The starting design is a nanobody set against a ComGF family competence protein from Sharpea porci.

Target sequence: MKIPKVQLDSDVSVGVKQLSDYLMTGVVESHNVELVYKDRENQEFRVFLNDHRLVKTPGYETLIMNIDEISFFEENDFLFIRIKRGHREFEYLIGDLYEKNSREIEEEHEEEIP

Starting nanobody: QVQLAETGGGLVQPGGARTLSCAASESLSSINAMGWYRQAPGKPRELVAEITNIGYTFYGDSLKGRFTISRDNAANTVNLQMNNLAPEDTALYYCNAAVADDDGVNQYWGQGTQVTVSS

Folding the sequences together gives this model.
């Protein structure tokens, strides 16, 4: 059976998977308006919406085309992306910030040890 | 098709400064990212700097703090300010532009401008 209105927008899920893979081997540094992370070679990358594309730079790699809005948000140490394409909205888990958040807590306690 | 023209190369003494400019045949507002790469003889091409149309800048890890990239929309150029130059900065410097369309991203390259740092 073919459901014309229920195309899963598989390019969205493929692009999100690729982003998740990048983040699995990197370190997320911030996720406010844009996502900033560093790879294993300490090179900084940004992931953001530009001209209706989710892009990763430097190199200007397009991860997903034809999207209208994105946002990054954290919930319970998990990192999510929300994507809007027309009237459809998608939400995906893309990372786990538990180790980063735990390290920041440990650093605060270490500063209290003279 | 975007055509890129580099200027500003040449011979410079160690410790000197130099500004490279890259003029684009299309308005910078229609170009998603521009940058500079360099290639020394026998070495792979490496990122020097990139700037996006919304002003984000990136630098190659080996160039920290000595180089600055900027867009000049009025002049329709992207400029690379290079300070405290050393012999290891000797290379052919290429301007690059990325332009997104409905089918993906196209990359365009200039012919390169030589920077030679010698004592």
């Amino acid at each position: 059976m073919k459901i014309p209105k229920v195309q899963l927008d598989s390019d969205v899920s493929v692009g999100v998977k690729q982003l998740s893979d990048y983040l699995m081997t990197g370190v997320v540094e911030s996720h406010n308006v844009e996502l900033v992370y560093k790879d294993r070679e300490n090179q900084e990358f940004r992931v953001f919406l530009n001209d209706h594309r989710l892009v990763k730079t430097p190199g200007y790699e397009t991860l997903i085309m034809n999207i209208d809005e994105i946002s990054f948000f954290e919930e319970n140490d998990f990192l999510f992306i929300r994507i809007k394409r027309g009237h459809r909205e998608f939400e995906y888990l893309i990372g786990d910030l538990y180790e980063k958040n735990s390290r920041e807590i440990e650093e605060e306690h270490e500063e209290e040890i003279p | 098709q975007v055509q890129l023209a580099e200027t500003g190369g040449g011979l410079v003494q160690p410790g000197g400064a130099r500004t490279l400019s890259c003029a684009a045949s299309e308005s910078l507002s229609s170009i998603n990212a521009m940058g500079w790469y360099r290639q020394a003889p026998g070495k792979p091409r490496e990122l020097v700097a990139e700037i996006t149309n919304i002003g984000y800048t990136f630098y190659g890890d080996s160039l920290k703090g000595r180089f600055t990239i900027s867009r000049d929309n009025a002049a329709n150029t992207v400029n690379l300010q290079m300070n405290n130059l050393a012999p290891e900065d000797t290379a052919l410097y290429y301007c690059n532009a990325a332009v997104a369309d409905d089918d993906g991203v196209n990359q365009y390259w200039g012919q390169g401008t030589q920077v030679t740092v010698s004592s």

Residues are numbered sequentially along each chain, not by an antibody scheme. The nanobody's CDR2 lies across target strands bearing Arg46, Phe48 and Thr57, while CDR1 and CDR3 gather around the target's Tyr60, with CDR3 also reaching Arg53. All structures and binding effects here are model predictions, and experiments might show otherwise. Each mutant is compared with the parent, the best design up to that point.

The first mutant pairs A100S and G104L in CDR3. Ala100 rests on the target's Arg53, and Gly104 grazes Arg53 and Met65. It is predicted to underperform the parent. With no reliable pose, neither replacement can be singled out.

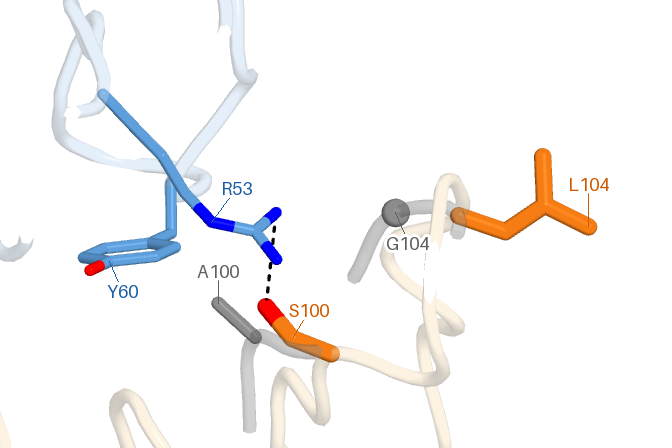
A100S and G104L near the target's Arg53 and Tyr60, with old side chains in gray, new ones in orange and target residues in blue. These views use one predicted model apiece and draw its polar contacts as dashes; the description keeps to bonds found in a majority of the models.

Y56Q replaces a CDR2 tyrosine that hydrogen-bonds to the target's Glu34 and lies against Arg46 and Phe48. Essentially no effect on affinity is expected. The pose is uncertain, however, so this is weak evidence that the ring is dispensable, and the tyrosine stays.

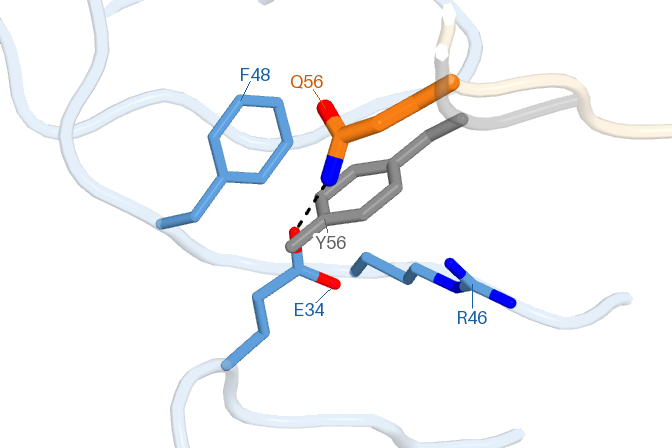
Y56Q beside the target's Glu34, Arg46 and Phe48.

T52L changes a CDR2 threonine that only brushes the target's Phe48 and Thr57. The predicted verdict is beneficial, and this becomes the parent. Leucine nestles against both residues and Tyr60. Its longer, nonpolar side chain probably fills space between the aromatic rings, outweighing contacts lost by the binder's Asn32 and Ile54.

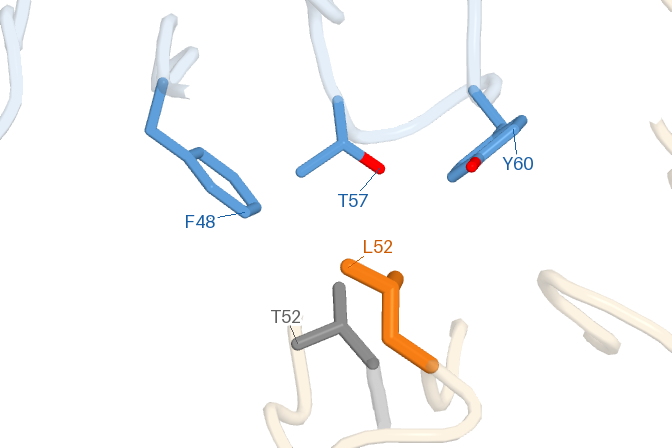
T52L among the target's Phe48, Thr57 and Tyr60.

Next come F58Y and A100L. The binder's Phe58, in CDR2, covers the target's Arg46, Thr57 and Pro58, while Ala100 meets Arg53. The modelled complex seems much more loosely bound. Both side chains grow, so crowding is possible, but no trustworthy pose is available to check.

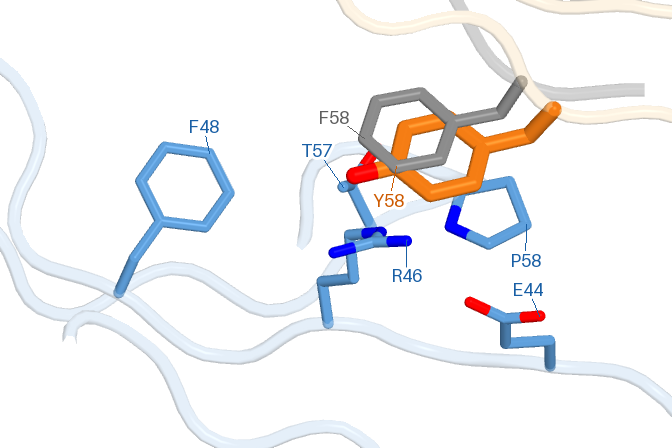
F58Y with the target's Arg46, Phe48, Thr57 and Pro58.

D103E lengthens a CDR3 aspartate that skims the target's Met65. The mutant is predicted to match the parent and is set aside. Glutamate keeps the same charge and the same faint contact, though the binder's Ile54 returns to the target's Phe48.

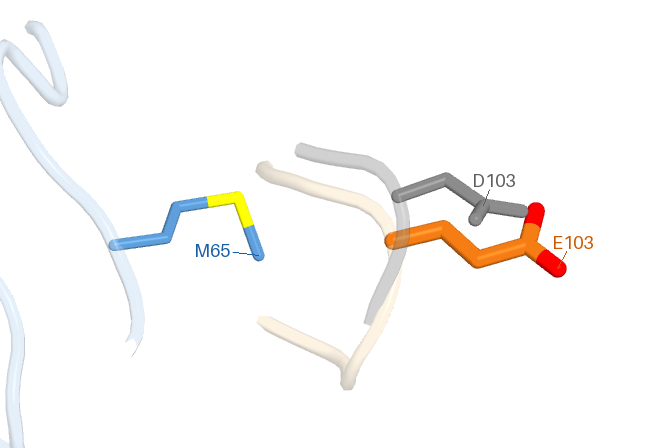
D103E near the target's Met65.

F58A removes the ring lying over the target's Arg46, Thr57 and Pro58, while D101N neutralizes a CDR3 residue whose backbone bonds to Arg53. The expected effect on affinity is favorable, and both carry forward. Ala58 touches only Pro58, Asn101 keeps the backbone bond, and the framework's Asp61 gains a backbone hydrogen bond to the target's Gln43. Less bulk may let the nanobody settle closer, though the charge change could also contribute.

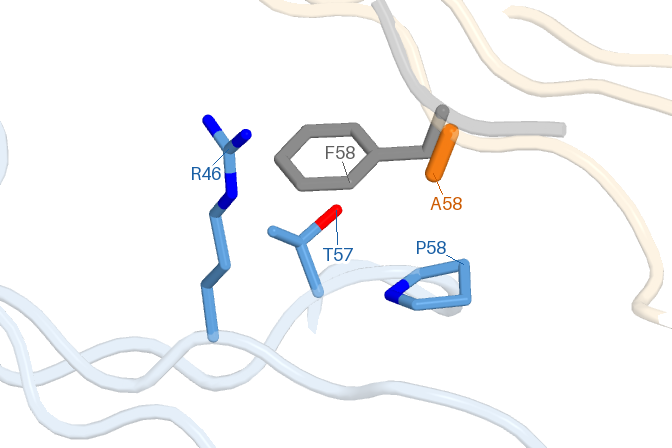
F58A beside the target's Arg46, Thr57 and Pro58.

D102S and V105S both alter CDR3, where Asp102 grazes the target's Met65 and Val105 leans on its Tyr60. The pair is computed to be an improvement and joins the parent. Ser102 remains peripheral, but Ser105 hydrogen-bonds to the Tyr60 backbone, and the binder's Gly104 gains a backbone bond to Arg53. The hydroxyl at 105 is a plausible cause, although the replacements are not tested separately.

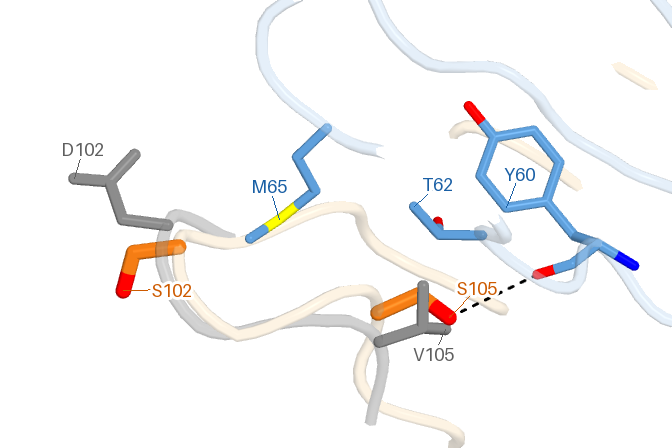
V105S and D102S near the target's Tyr60, Thr62 and Met65.

S105L puts leucine in place of the serine bonded to the target's Tyr60 backbone. In the prediction, the complex seems far looser. Leucine touches Tyr60 but cannot supply the bond. The binder's Gly104 and Gln107 also lose their bonds to the target's Arg53 and Gly59, suggesting that the surrounding loop is disturbed.

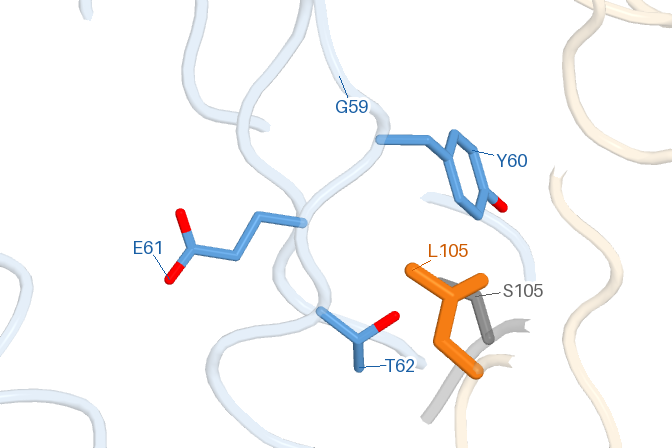
S105L against the target's Gly59 to Thr62.

Y56R and A58F change the tyrosine bonded to the target's Glu34 and the alanine on its Pro58. This mutant is predicted to fall far short of the parent. Arg56 forms a salt bridge with Glu34 but sits near the target's positive Arg46. Phe58 lies on Arg46, Phe48 and Thr57, while the binder's Tyr59 and Asp61 lose contacts with Gln43 and Asn42. Repulsion, bulk or both could be responsible.

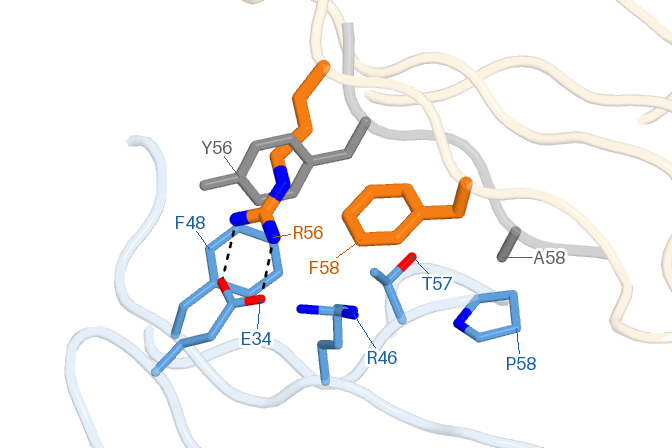
Y56R and A58F with the target's Glu34, Arg46, Phe48, Thr57 and Pro58.

L52Q and A58M replace the leucine among the target's Phe48, Thr57 and Tyr60 and the alanine against Pro58. The expected effect on affinity is strongly detrimental. No dependable pose emerges, so blaming polarity at 52 or size at 58 remains a guess.

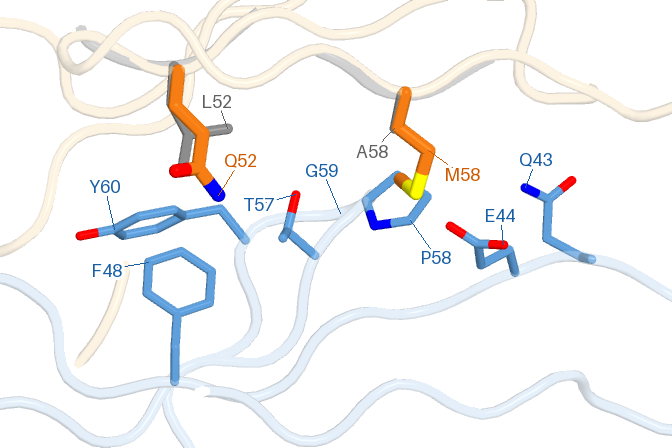
A58M and L52Q, laid onto the parent's pose, near the target's Phe48, Thr57, Pro58 and Tyr60.

S105T adds a methyl group to the serine bonded to the target's Tyr60 backbone. The computed verdict is favorable, making this the parent. Threonine keeps that bond, adds bonds to the backbone and side chain of the target's Thr62, and presses against Tyr60. Combining a hydroxyl with a small nonpolar surface apparently outweighs the Tyr60 contacts lost by the binder's Ala33 and Ala98.

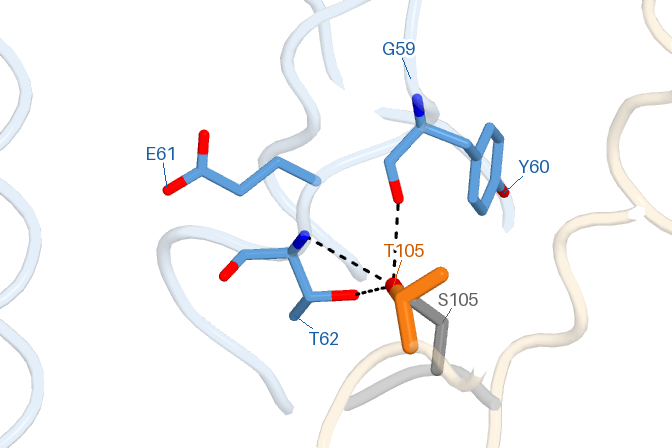
S105T against the target's Gly59 to Thr62.

Y56R now comes with T105V, changing the tyrosine on the target's Glu34 and Phe48 and the threonine bonded to Tyr60 and Thr62. The modelled complex seems much less tightly bound. Arg56 again pairs with Glu34 at the price of approaching Arg46, and Val105 touches Tyr60 without hydrogen bonds. Either could hurt.

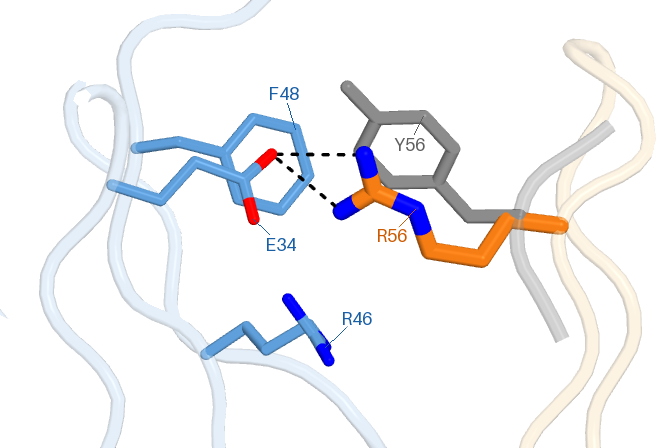
Y56R beside the target's Glu34, Arg46 and Phe48.

T105V alone swaps the hydroxyl bonded to the target's Tyr60 and Thr62 for a methyl. It is predicted to underperform the parent badly. Valine has nearly the same shape and still touches Tyr60, but its position's hydrogen bonds vanish, as does the bond from the binder's Gly104 to Arg53. Extra packing elsewhere does not compensate, which points strongly to the hydroxyl.

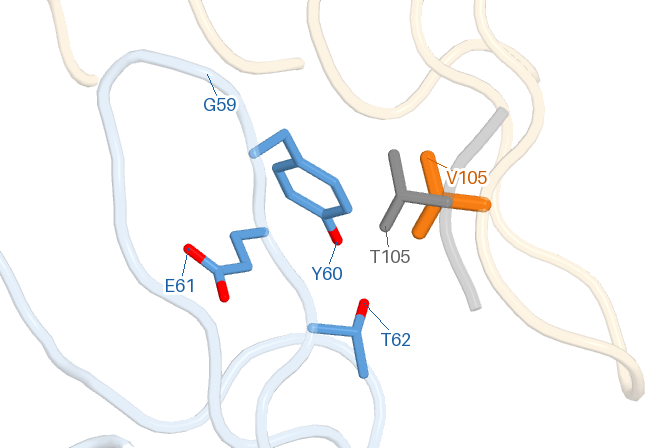
T105V against the target's Gly59 to Thr62.

L52M joins T105V, replacing the leucine that now rests on the target's Tyr60 along with the hydrogen-bonding threonine. A large loss of affinity is expected. Met52 reaches Phe48, Thr57 and Tyr60, while Val105 again offers only packing. T105V could explain the loss by itself, so methionine's own effect is unclear.

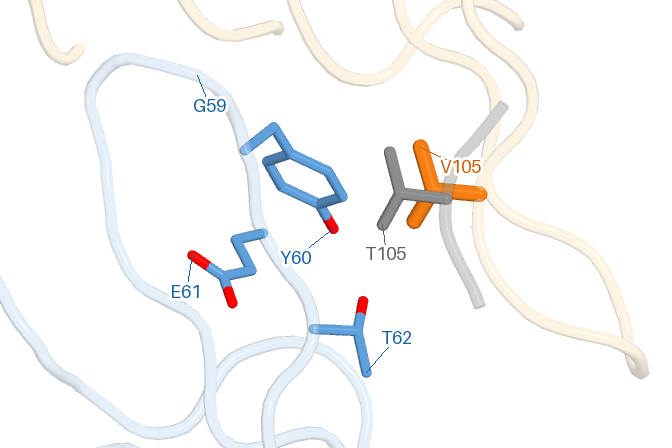
T105V, from the mutant also carrying L52M, beside the target's Gly59 to Thr62.

Y56N and S102E change the tyrosine on the target's Glu34 and Phe48 and a serine skimming Arg53 and Met65. The predicted verdict is sharply unfavorable. Asn56 scarcely reaches Glu34, Glu102 stays peripheral, and the binder's Ile54, Tyr59 and Asp61 lose contacts. Asparagine may be too short, but glutamine's earlier neutral showing and the accompanying charge change leave the cause open.

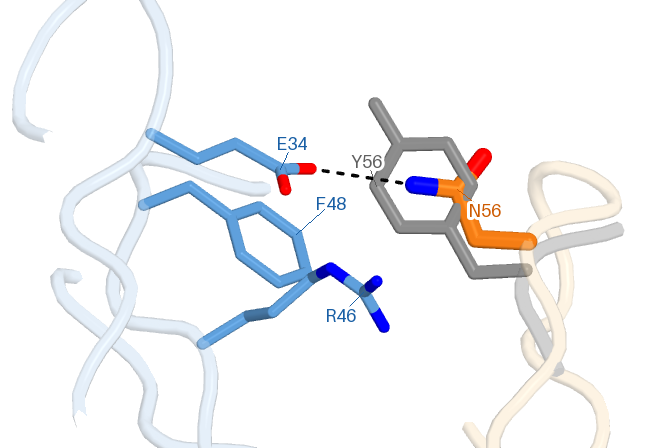
Y56N beside the target's Glu34, Arg46 and Phe48.

A58S adds a hydroxyl to the alanine on the target's Pro58. The modelled complex seems about as tightly bound, and alanine stays. Serine keeps the contact, and the binder's Thr57 gains a backbone bond to the target's Arg46. Either small residue appears to fit.

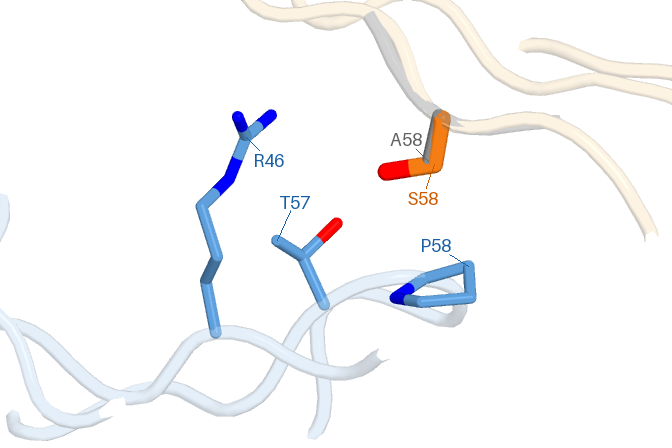
A58S beside the target's Arg46, Thr57 and Pro58.

The best design overall carries T52L, F58A, D101N, D102S and V105T, the last reached through serine. It is predicted to bind far better than the start, with a confidently modelled interface.

Final nanobody: QVQLAETGGGLVQPGGARTLSCAASESLSSINAMGWYRQAPGKPRELVAEILNIGYTAYGDSLKGRFTISRDNAANTVNLQMNNLAPEDTALYYCNAAVANSDGTNQYWGQGTQVTVSS

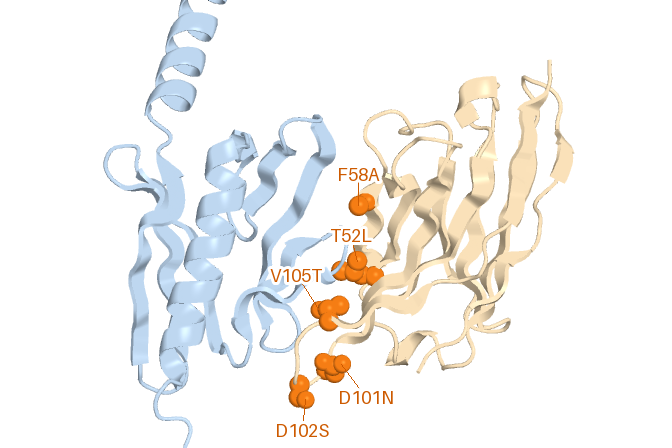
The whole final complex, with the target in pale blue, the binder in pale orange and side chains that differ from the start as orange spheres.

Above all, the predictions favor a small hydroxyl-bearing residue at binder position 105, preferably threonine, to hydrogen-bond with the target's Tyr60 backbone and Thr62. They also favor leucine at 52, beside the target's Tyr60, and alanine or serine at 58, against its Pro58. Tyrosine at 56, spanning the target's Glu34 and Phe48, is the safest choice tried. Around these, the binder's Glu50 bonds to the target's Thr57 and Gly59, Asp61 holds Asn42 and Gln43, and the CDR3 backbone at 101 and 104 holds Arg53.

The clearest thing to avoid is a purely nonpolar side chain at 105. On weaker evidence, drawn from paired replacements, the predictions also disfavor bulk at 58, arginine at 56 near the target's Arg46, and larger residues at Ala100 and Gly104.